Biochemist: A phenylalanine sits on an exposed strand of our target, autophagy-related protein 8 C (Atg8C) from Monocercomonoides exilis. How does this 65-residue minibinder fit around it?

Target: MGKESAFKSKMSFEARKNEVDKIRRKYPDRIPIICEKSEKSAIPEMSQKKFLVQESITVGEFLTIIRKNIKLNASESIFLFVDNTIPSTGSPLSVVYEDYKSKHPKDDGFLYLTYAGEATFGNL

Starting binder: PPDVDLADYDFFPVLLRRDGQWYLGVVDEDDDEVALPFDPDDPDVDVEENLKRALAQLLAEKAAR

Here is the predicted structure of the unmutated complex.
């Protein structure tokens, strides 16, 4: 299926779950994130997909780091998605993470985010 | 700086903010961490290069033990 996370295609569920469980025990104030480019977006892709981000950092602050990492032209817009929905930029990642986990209780425990360019992602 | 290929190492990029100061770094499987000051508003800042520096420093510190 073309819609599955590339990270999930490369790591077994057991391995992903074990990694999250270890990380969350050691760093309970940090959010384990998988952040991937939408396959339909033409913008550059980050070389890193995994991030461990302090929970108080907001969506908007994290988006700023993503922009720096992918080196977009100044005129290009980027959007961040959780479950095909744009989260509030003012929300702390802790809030986004807890909501995500409540909706995905059987998943591995990573927060999965997708980023996409404005021109490509207009048809969510 | 050492010729570090990020793909050769198993680490988590780490993003922290403490007392108004941003940090970008790496933590490895042994829970050893290097996090360096980072200004996301600096037009010359490069996230990947900062990660390479943090990883190189982590490896150097581990080698010195």
């Amino acid at each position: 299926m073309g819609k599955e996370s590339a990270f999930k295609s490369k790591m077994s569920f057991e391995a992903r779950k074990n990694e999250v469980d270890k990380i969350r025990r050691k760093y309970p104030d940090r959010i384990p994130i998988i952040c991937e480019k939408s396959e339909k977006s033409a913008i550059p892709e980050m070389s890193q997909k995994k991030f461990l981000v302090q929970e108080s950092i907001t969506v908007g602050e994290f988006l700023t780091i993503i922009r720096k990492n992918i080196k977009l032209n100044a005129s290009e817009s980027i959007f961040l998605f959780v479950d095909n929905t744009i989260p509030s930029t003012g929300s702390p990642l802790s809030v986004v993470y807890e909501d995500y986990k409540s909706k995905h209780p059987k998943d591995d425990g990573f927060l999965y985010l997708t980023y996409a360019g404005e021109a490509t992602f207009g048809n969510l | 700086p050492p010729d570090v290929d990020l793909a050769d190492y198993d680490f988590f990029p780490v993003l922290l903010r403490r007392d108004g100061q941003w940090y970008l770094g790496v933590v490895d499987e042994d829970d050893d961490e290097v996090a360096l000051p980072f200004d996301p508003d600096d037009p010359d800042v490069d996230v990947e290069e900062n990660l390479k520096r943090a990883l190189a420093q982590l490896l150097a510190e581990k080698a010195a033990r």

Structural biologist: The structures are computed, so every effect on binding is a prediction rather than a measurement. That residue is the target's Phe51. The binder's first strand runs beside it, making backbone hydrogen bonds to target Leu52 and Gln54. Binder Phe12 nestles among target Glu19, Ile23, Lys50, Phe51, Leu52 and Phe110, while binder Leu15 meets target Val53, Ile57 and Ile65. Each design is made from, and compared with, the best so far, the incumbent.

Biochemist: What happens with tryptophan in place of Pro13, on the binder's first strand?

Structural biologist: The modelled interaction gets stronger, and this becomes the incumbent. Proline lies against target Gln48, Lys50 and Phe51, with a backbone hydrogen bond to Leu52. Tryptophan keeps that bond, adds one to the backbone of target Lys50, and reaches Met46 and Asn69. Proline has no amide hydrogen to donate, so improved strand pairing may matter more than bulk.

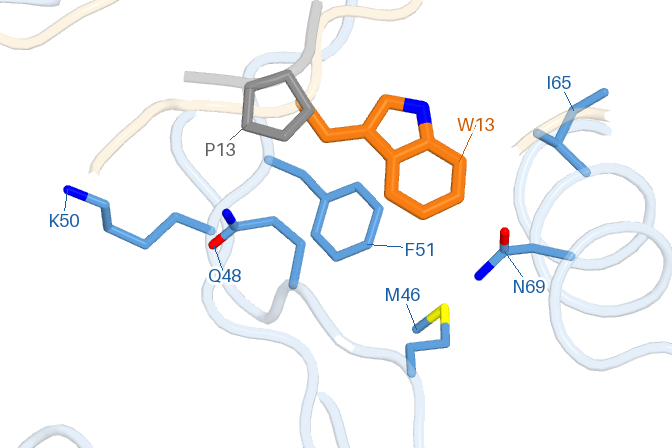
Tryptophan (orange) in place of Pro13 (gray), with target residues including Met46, Lys50, Phe51 and Asn69 in blue. Each close-up shows one of several predicted models, with close polar atoms joined by dashes; the description keeps to bonds found in a majority of the models.

Biochemist: And glycine in place of Leu6, in a loop, with methionine in place of Leu16, on the first strand?

Structural biologist: That ranks worse. Glycine loses a faint contact with target Ser47, and methionine rests on target Gln54 where leucine rests on Arg30. Binder Tyr9 gains contacts, but binder Asp10 loses its salt bridge to target Lys50. Either a looser loop or the shifted packing could be responsible.

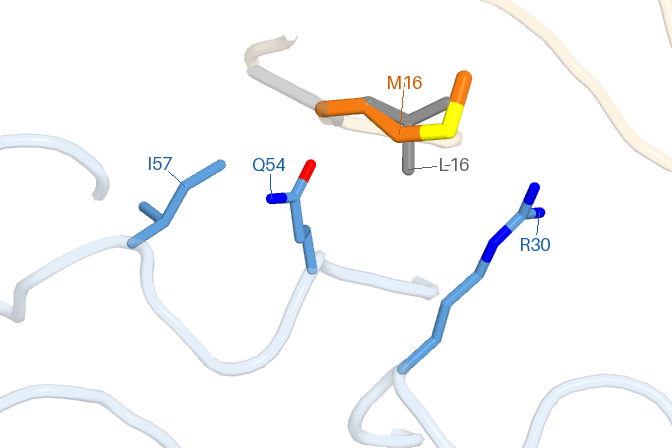
Methionine in place of Leu16, with target Arg30, Gln54 and Ile57.

Biochemist: What about histidine in place of Trp22, on the second strand, and glutamine in place of loop residue Asp46?

Structural biologist: The ranking hardly moves. Tryptophan's packing against target Ile57 and Glu61 gives way to a hydrogen bond with Glu61, and glutamine drops the salt bridge to target Lys71. Binder Arg17 gains a hydrogen bond to the backbone of target Ser56, so gains may offset losses.

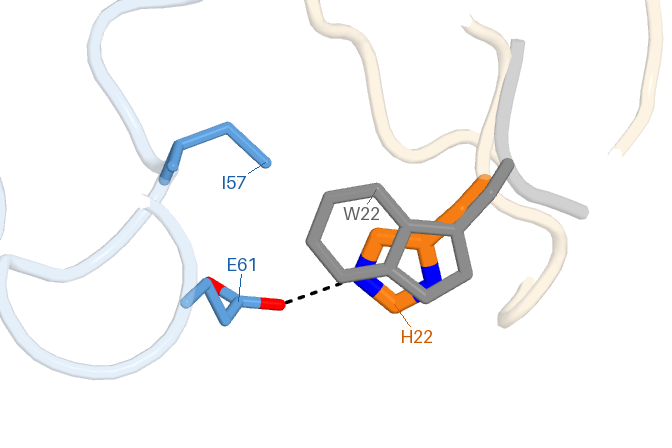
Histidine in place of Trp22, with target Ile57 and Glu61.

Biochemist: Suppose that loop's charge is reversed, with arginine in place of Asp46?

Structural biologist: It ranks about the same. Arginine finds no lasting partner to replace target Lys71, while binder Pro40 and Val45 pick up contacts with target Ile65 and Lys68, respectively. The salt bridge seems dispensable.

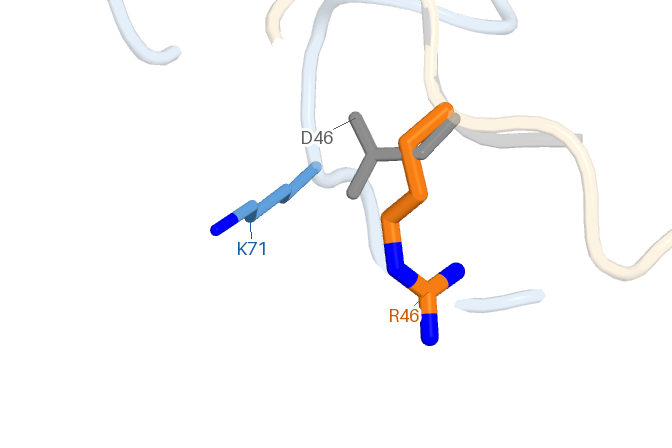
Arginine in place of Asp46, with target Lys71.

Biochemist: How does lysine in place of Arg17 fare on the first strand?

Structural biologist: The modelled interaction holds steady. Both residues bond to target Gln54 through their backbone and form a salt bridge with Glu61; lysine also leans on target Ile57. Either positive side chain appears to serve.

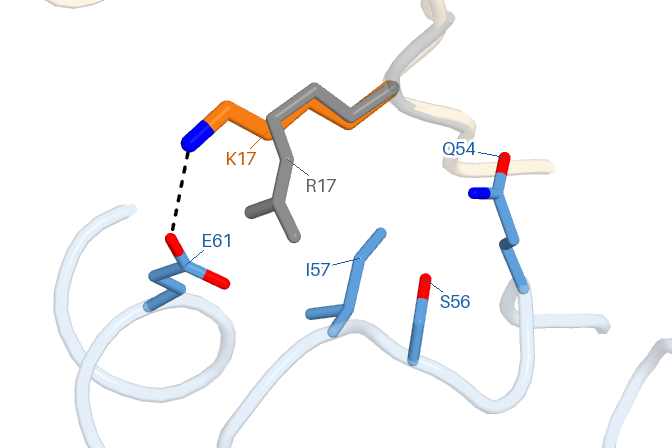
Lysine in place of Arg17, with target Gln54, Ile57 and Glu61.

Biochemist: And tyrosine in place of Phe12, with alanine in place of Glu33 on the third strand?

Structural biologist: This design is roughly level with the incumbent. Tyrosine fills the same pocket and adds a hydrogen bond to target Glu19, while alanine gives up the salt bridge to target Arg30. The swaps may cancel, or both may matter little.

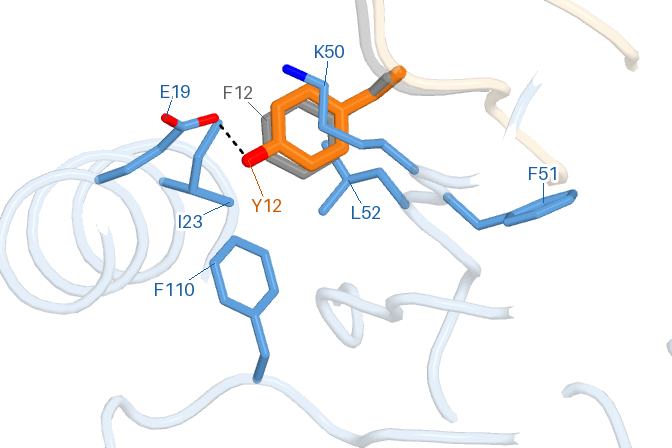
Tyrosine in place of Phe12, with target Glu19, Ile23, Leu52 and Phe110.

Biochemist: In the binder's helix, what does glutamine in place of Glu48 do?

Structural biologist: It leaves the ranking much as it is. Glutamate only grazes target Asn69 and Lys71, whereas glutamine hydrogen-bonds to target Gln48 and Asn69. Those bonds may merely replace ones made with water.

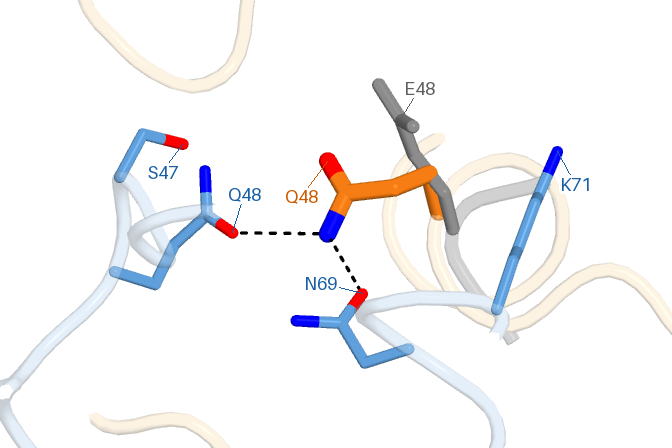
Glutamine in place of Glu48, with target Gln48, Asn69 and Lys71.

Biochemist: What of two loop swaps, phenylalanine in place of Leu6 and tryptophan in place of Phe11?

Structural biologist: The modelled interaction gets weaker. Position 6 still only skims the target around Ser47. Tryptophan keeps the packing against target Gln48 and adds a hydrogen bond to it through the backbone. These contacts don't explain the decline, and neither swap can be singled out.

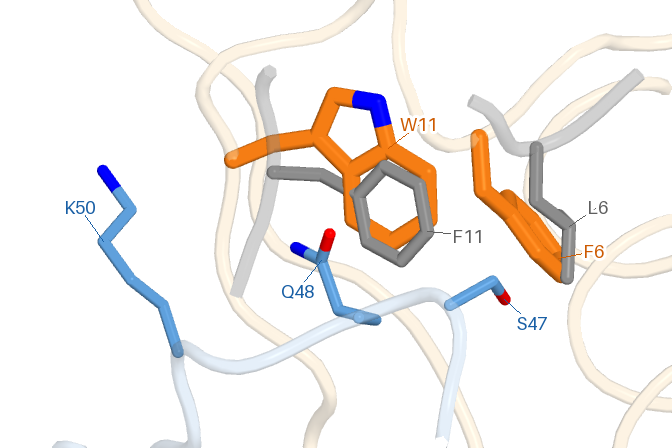
Tryptophan in place of Phe11 and phenylalanine in place of Leu6, with target Ser47, Gln48 and Lys50.

Biochemist: How about phenylalanine in place of Leu16 and aspartate in place of Glu33?

Structural biologist: There is no real change in rank. The ring keeps leucine's contact with target Arg30 and extends to Gln54. Aspartate retains the charge but loses the salt bridge to target Arg30, probably because it is shorter.

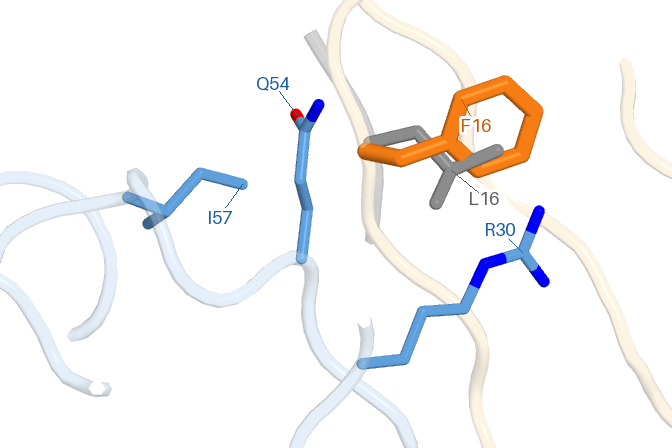
Phenylalanine in place of Leu16, with target Arg30, Gln54 and Ile57.

Biochemist: And phenylalanine in place of Leu16 together with lysine in place of Arg17?

Structural biologist: That is another near tie. The ring again spans target Arg30 and Gln54, and lysine preserves arginine's links to target Gln54 and Glu61, so the strand's chemistry is largely conserved.

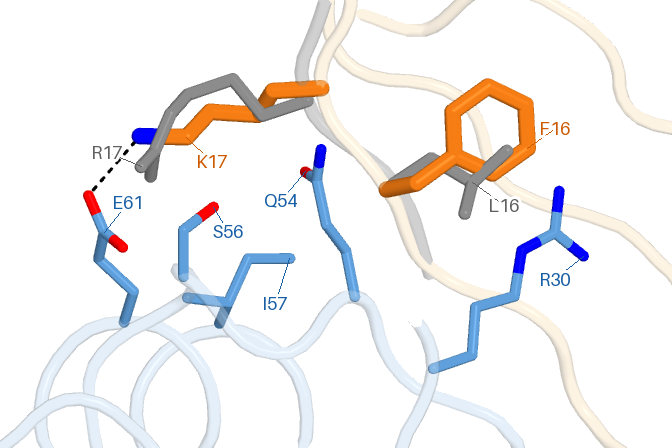
Lysine in place of Arg17 and phenylalanine in place of Leu16, with target Arg30, Gln54 and Glu61.

Biochemist: What follows from phenylalanine in place of Val14, on the first strand, with glutamine in place of Asp46?

Structural biologist: The design ranks far worse. Valine lightly brushes target Arg30 and Leu52; phenylalanine presses on Leu52, and binder Leu16 loses its contact with target Arg30. Glutamine again removes the salt bridge to target Lys71, but earlier designs tolerate that. Suspicion falls on the ring, which may crowd its neighbours.

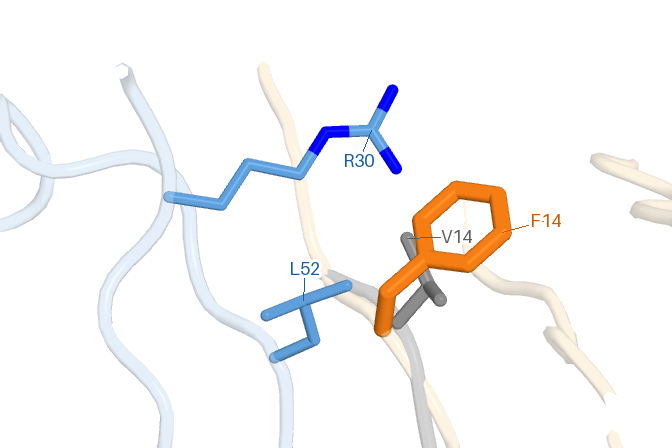
Phenylalanine in place of Val14, with target Arg30 and Leu52.

Biochemist: What does phenylalanine in place of Leu16 do alone?

Structural biologist: The modelled interaction is essentially unchanged. Target Gln54 joins Arg30 against this side chain, and binder Trp13 and Val14 settle onto target Ile65 and Leu52, respectively. Extra contact need not improve predicted binding.

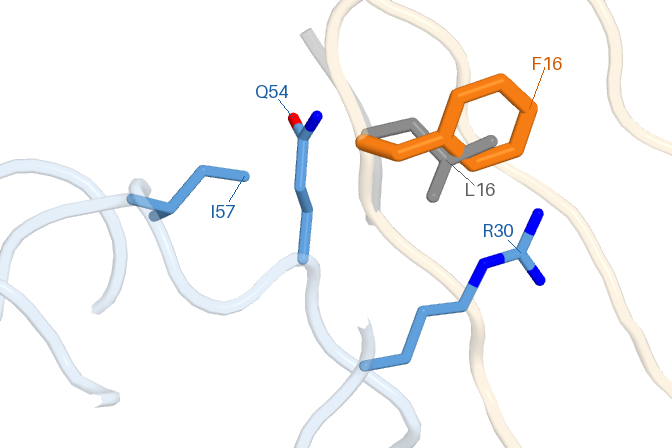
Phenylalanine in place of Leu16, beside target Arg30, Gln54 and Ile57.

Biochemist: And alanine in place of Glu33 by itself?

Structural biologist: It ranks alongside the incumbent. The salt bridge to target Arg30 disappears, leaving just a glancing contact with target Tyr27. With the swap isolated, that charge pair looks optional.

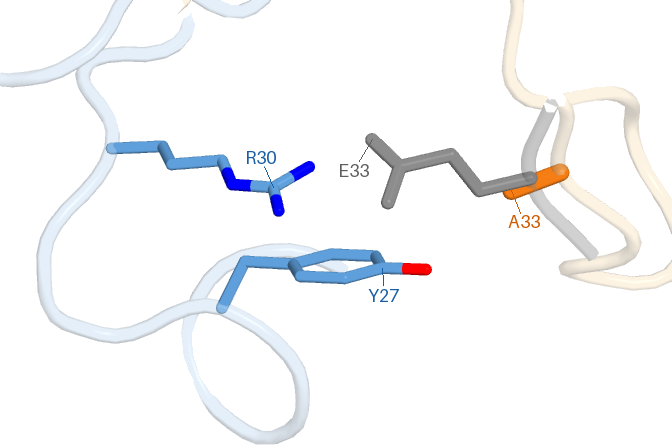
Alanine in place of Glu33, with target Tyr27 and Arg30.

Biochemist: What about phenylalanine in place of Val14, with glutamate in place of loop residue Pro40?

Structural biologist: The modelled interaction gets much weaker. Glutamate keeps proline's backbone hydrogen bond to target Lys68. The ring again bears on target Leu52, while binder Asp31 loses its hold on target Lys22 and its hydrogen bond to Lys26. Phenylalanine at 14 is common to both steep drops, making it the likely cause, though neither design isolates it.

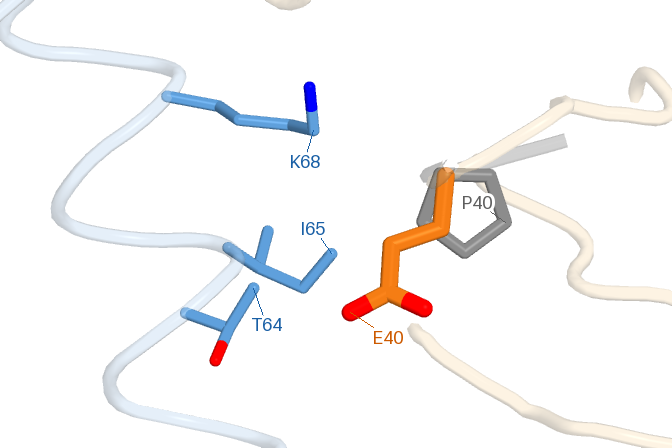
Glutamate in place of Pro40, with target Thr64, Ile65 and Lys68.

Biochemist: On the third strand, how does serine in place of Asp31 do?

Structural biologist: About as well as the incumbent. Serine loses aspartate's packing and salt bridge with target Lys22, but still lies against target Lys26 and bonds through its backbone to Lys26 and Tyr27. The negative charge seems unnecessary.

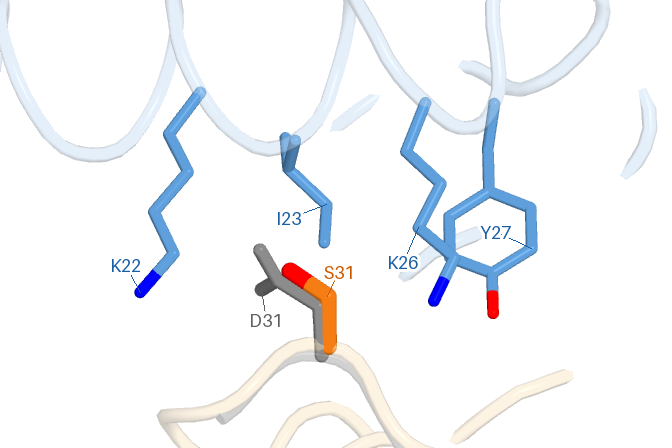
Serine in place of Asp31, with target Lys22, Lys26 and Tyr27.

Biochemist: And isoleucine in place of Leu15, in the middle of the paired strand?

Structural biologist: The rank stays much the same. Isoleucine keeps leucine's backbone bonds and its contacts with target Val53, Ile57 and Ile65, adding Phe51 and Phe62. This greasy patch apparently accepts either shape.

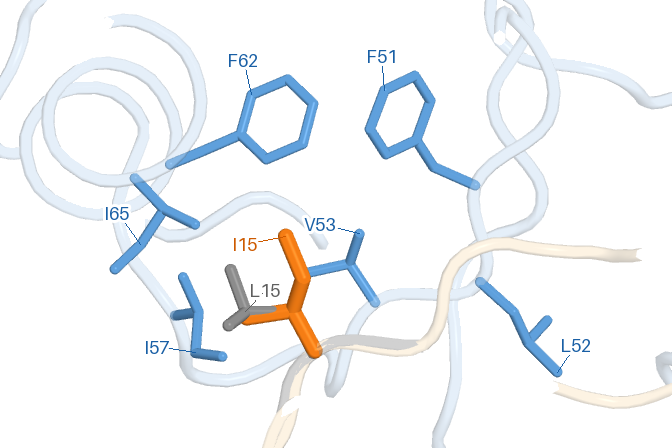
Isoleucine in place of Leu15, with target Phe51, Val53, Ile57, Phe62 and Ile65.

Biochemist: What does tryptophan in place of Pro40 bring?

Structural biologist: No appreciable change in the modelled interaction. The backbone bond to target Lys68 persists, and the ring spreads over target Glu61, Thr64 and Ile65. Losing proline's rigidity might offset that packing, but the contacts don't settle it.

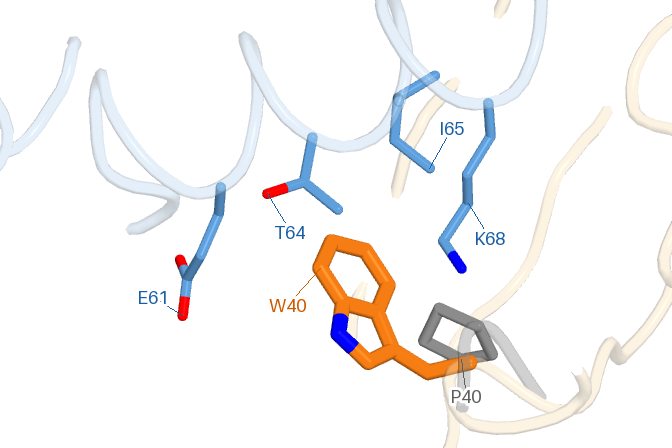
Tryptophan in place of Pro40, with target Glu61, Thr64, Ile65 and Lys68.

Biochemist: And valine in place of Trp13, with leucine in place of Asp31?

Structural biologist: This ranks better, and both swaps pass into the incumbent. Valine gives up target Met46 and Asn69 but keeps Gln48, Phe51 and the backbone bonds to Lys50 and Leu52. Leucine loses the salt bridge to target Lys22 yet still lies against Lys22 and Lys26, its backbone bonds intact. Binder Glu29 also loses a hydrogen bond to target Lys22. Valine favors strands, and leucine may suit the lysines' hydrocarbon stems, so either or both could account for the gain.

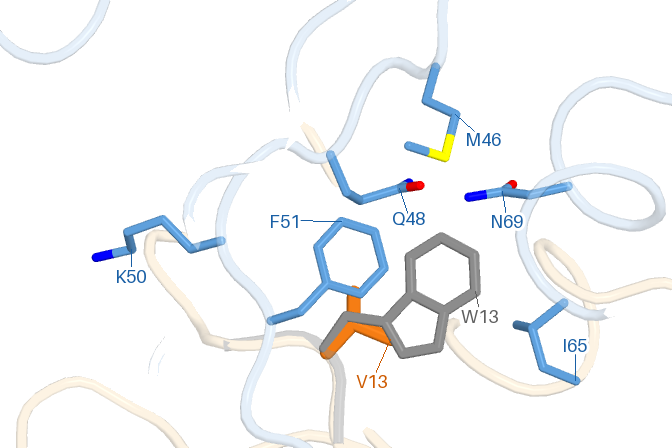
Valine in place of Trp13, with target Met46, Gln48, Lys50, Phe51 and Asn69.

Biochemist: Which design comes out best overall?

Structural biologist: That one, which differs from the start by valine in place of Pro13 and leucine in place of Asp31. It ranks far better than the starting binder, and its interface is predicted with confidence.

Final binder: PPDVDLADYDFFVVLLRRDGQWYLGVVDEDLDEVALPFDPDDPDVDVEENLKRALAQLLAEKAAR

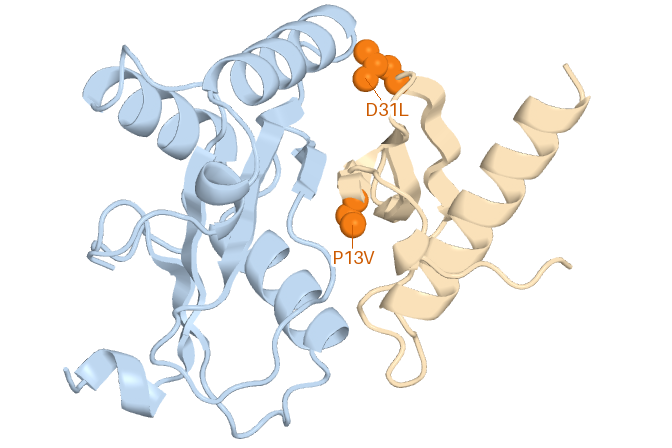
The whole final complex, with the target pale blue, the binder pale orange, and binder Val13 and Leu31 as orange spheres.

Biochemist: So what does this target want from a binder?

Structural biologist: The predictions favor a strand whose backbone pairs with target Lys50, Leu52 and Gln54. Along the binder, that means an aromatic ring at 12, a hydrophobic residue able to donate a backbone hydrogen bond at 13, a compact valine at 14, and leucine or isoleucine at 15. Leucine or phenylalanine at 16 covers target Arg30, and arginine or lysine at 17 meets target Glu61. Leucine at 31, against the target's lysines, is favored in combination with valine at 13.

The salt bridges from binder positions 31, 33 and 46 each appear expendable, and extra packing at 16 or 40 earns little. The predictions argue against proline at 13 and, most probably, a bulky ring at 14. They also disfavor glycine at 6 with methionine at 16, and phenylalanine at 6 with tryptophan at 11, though those swaps can be judged only as pairs.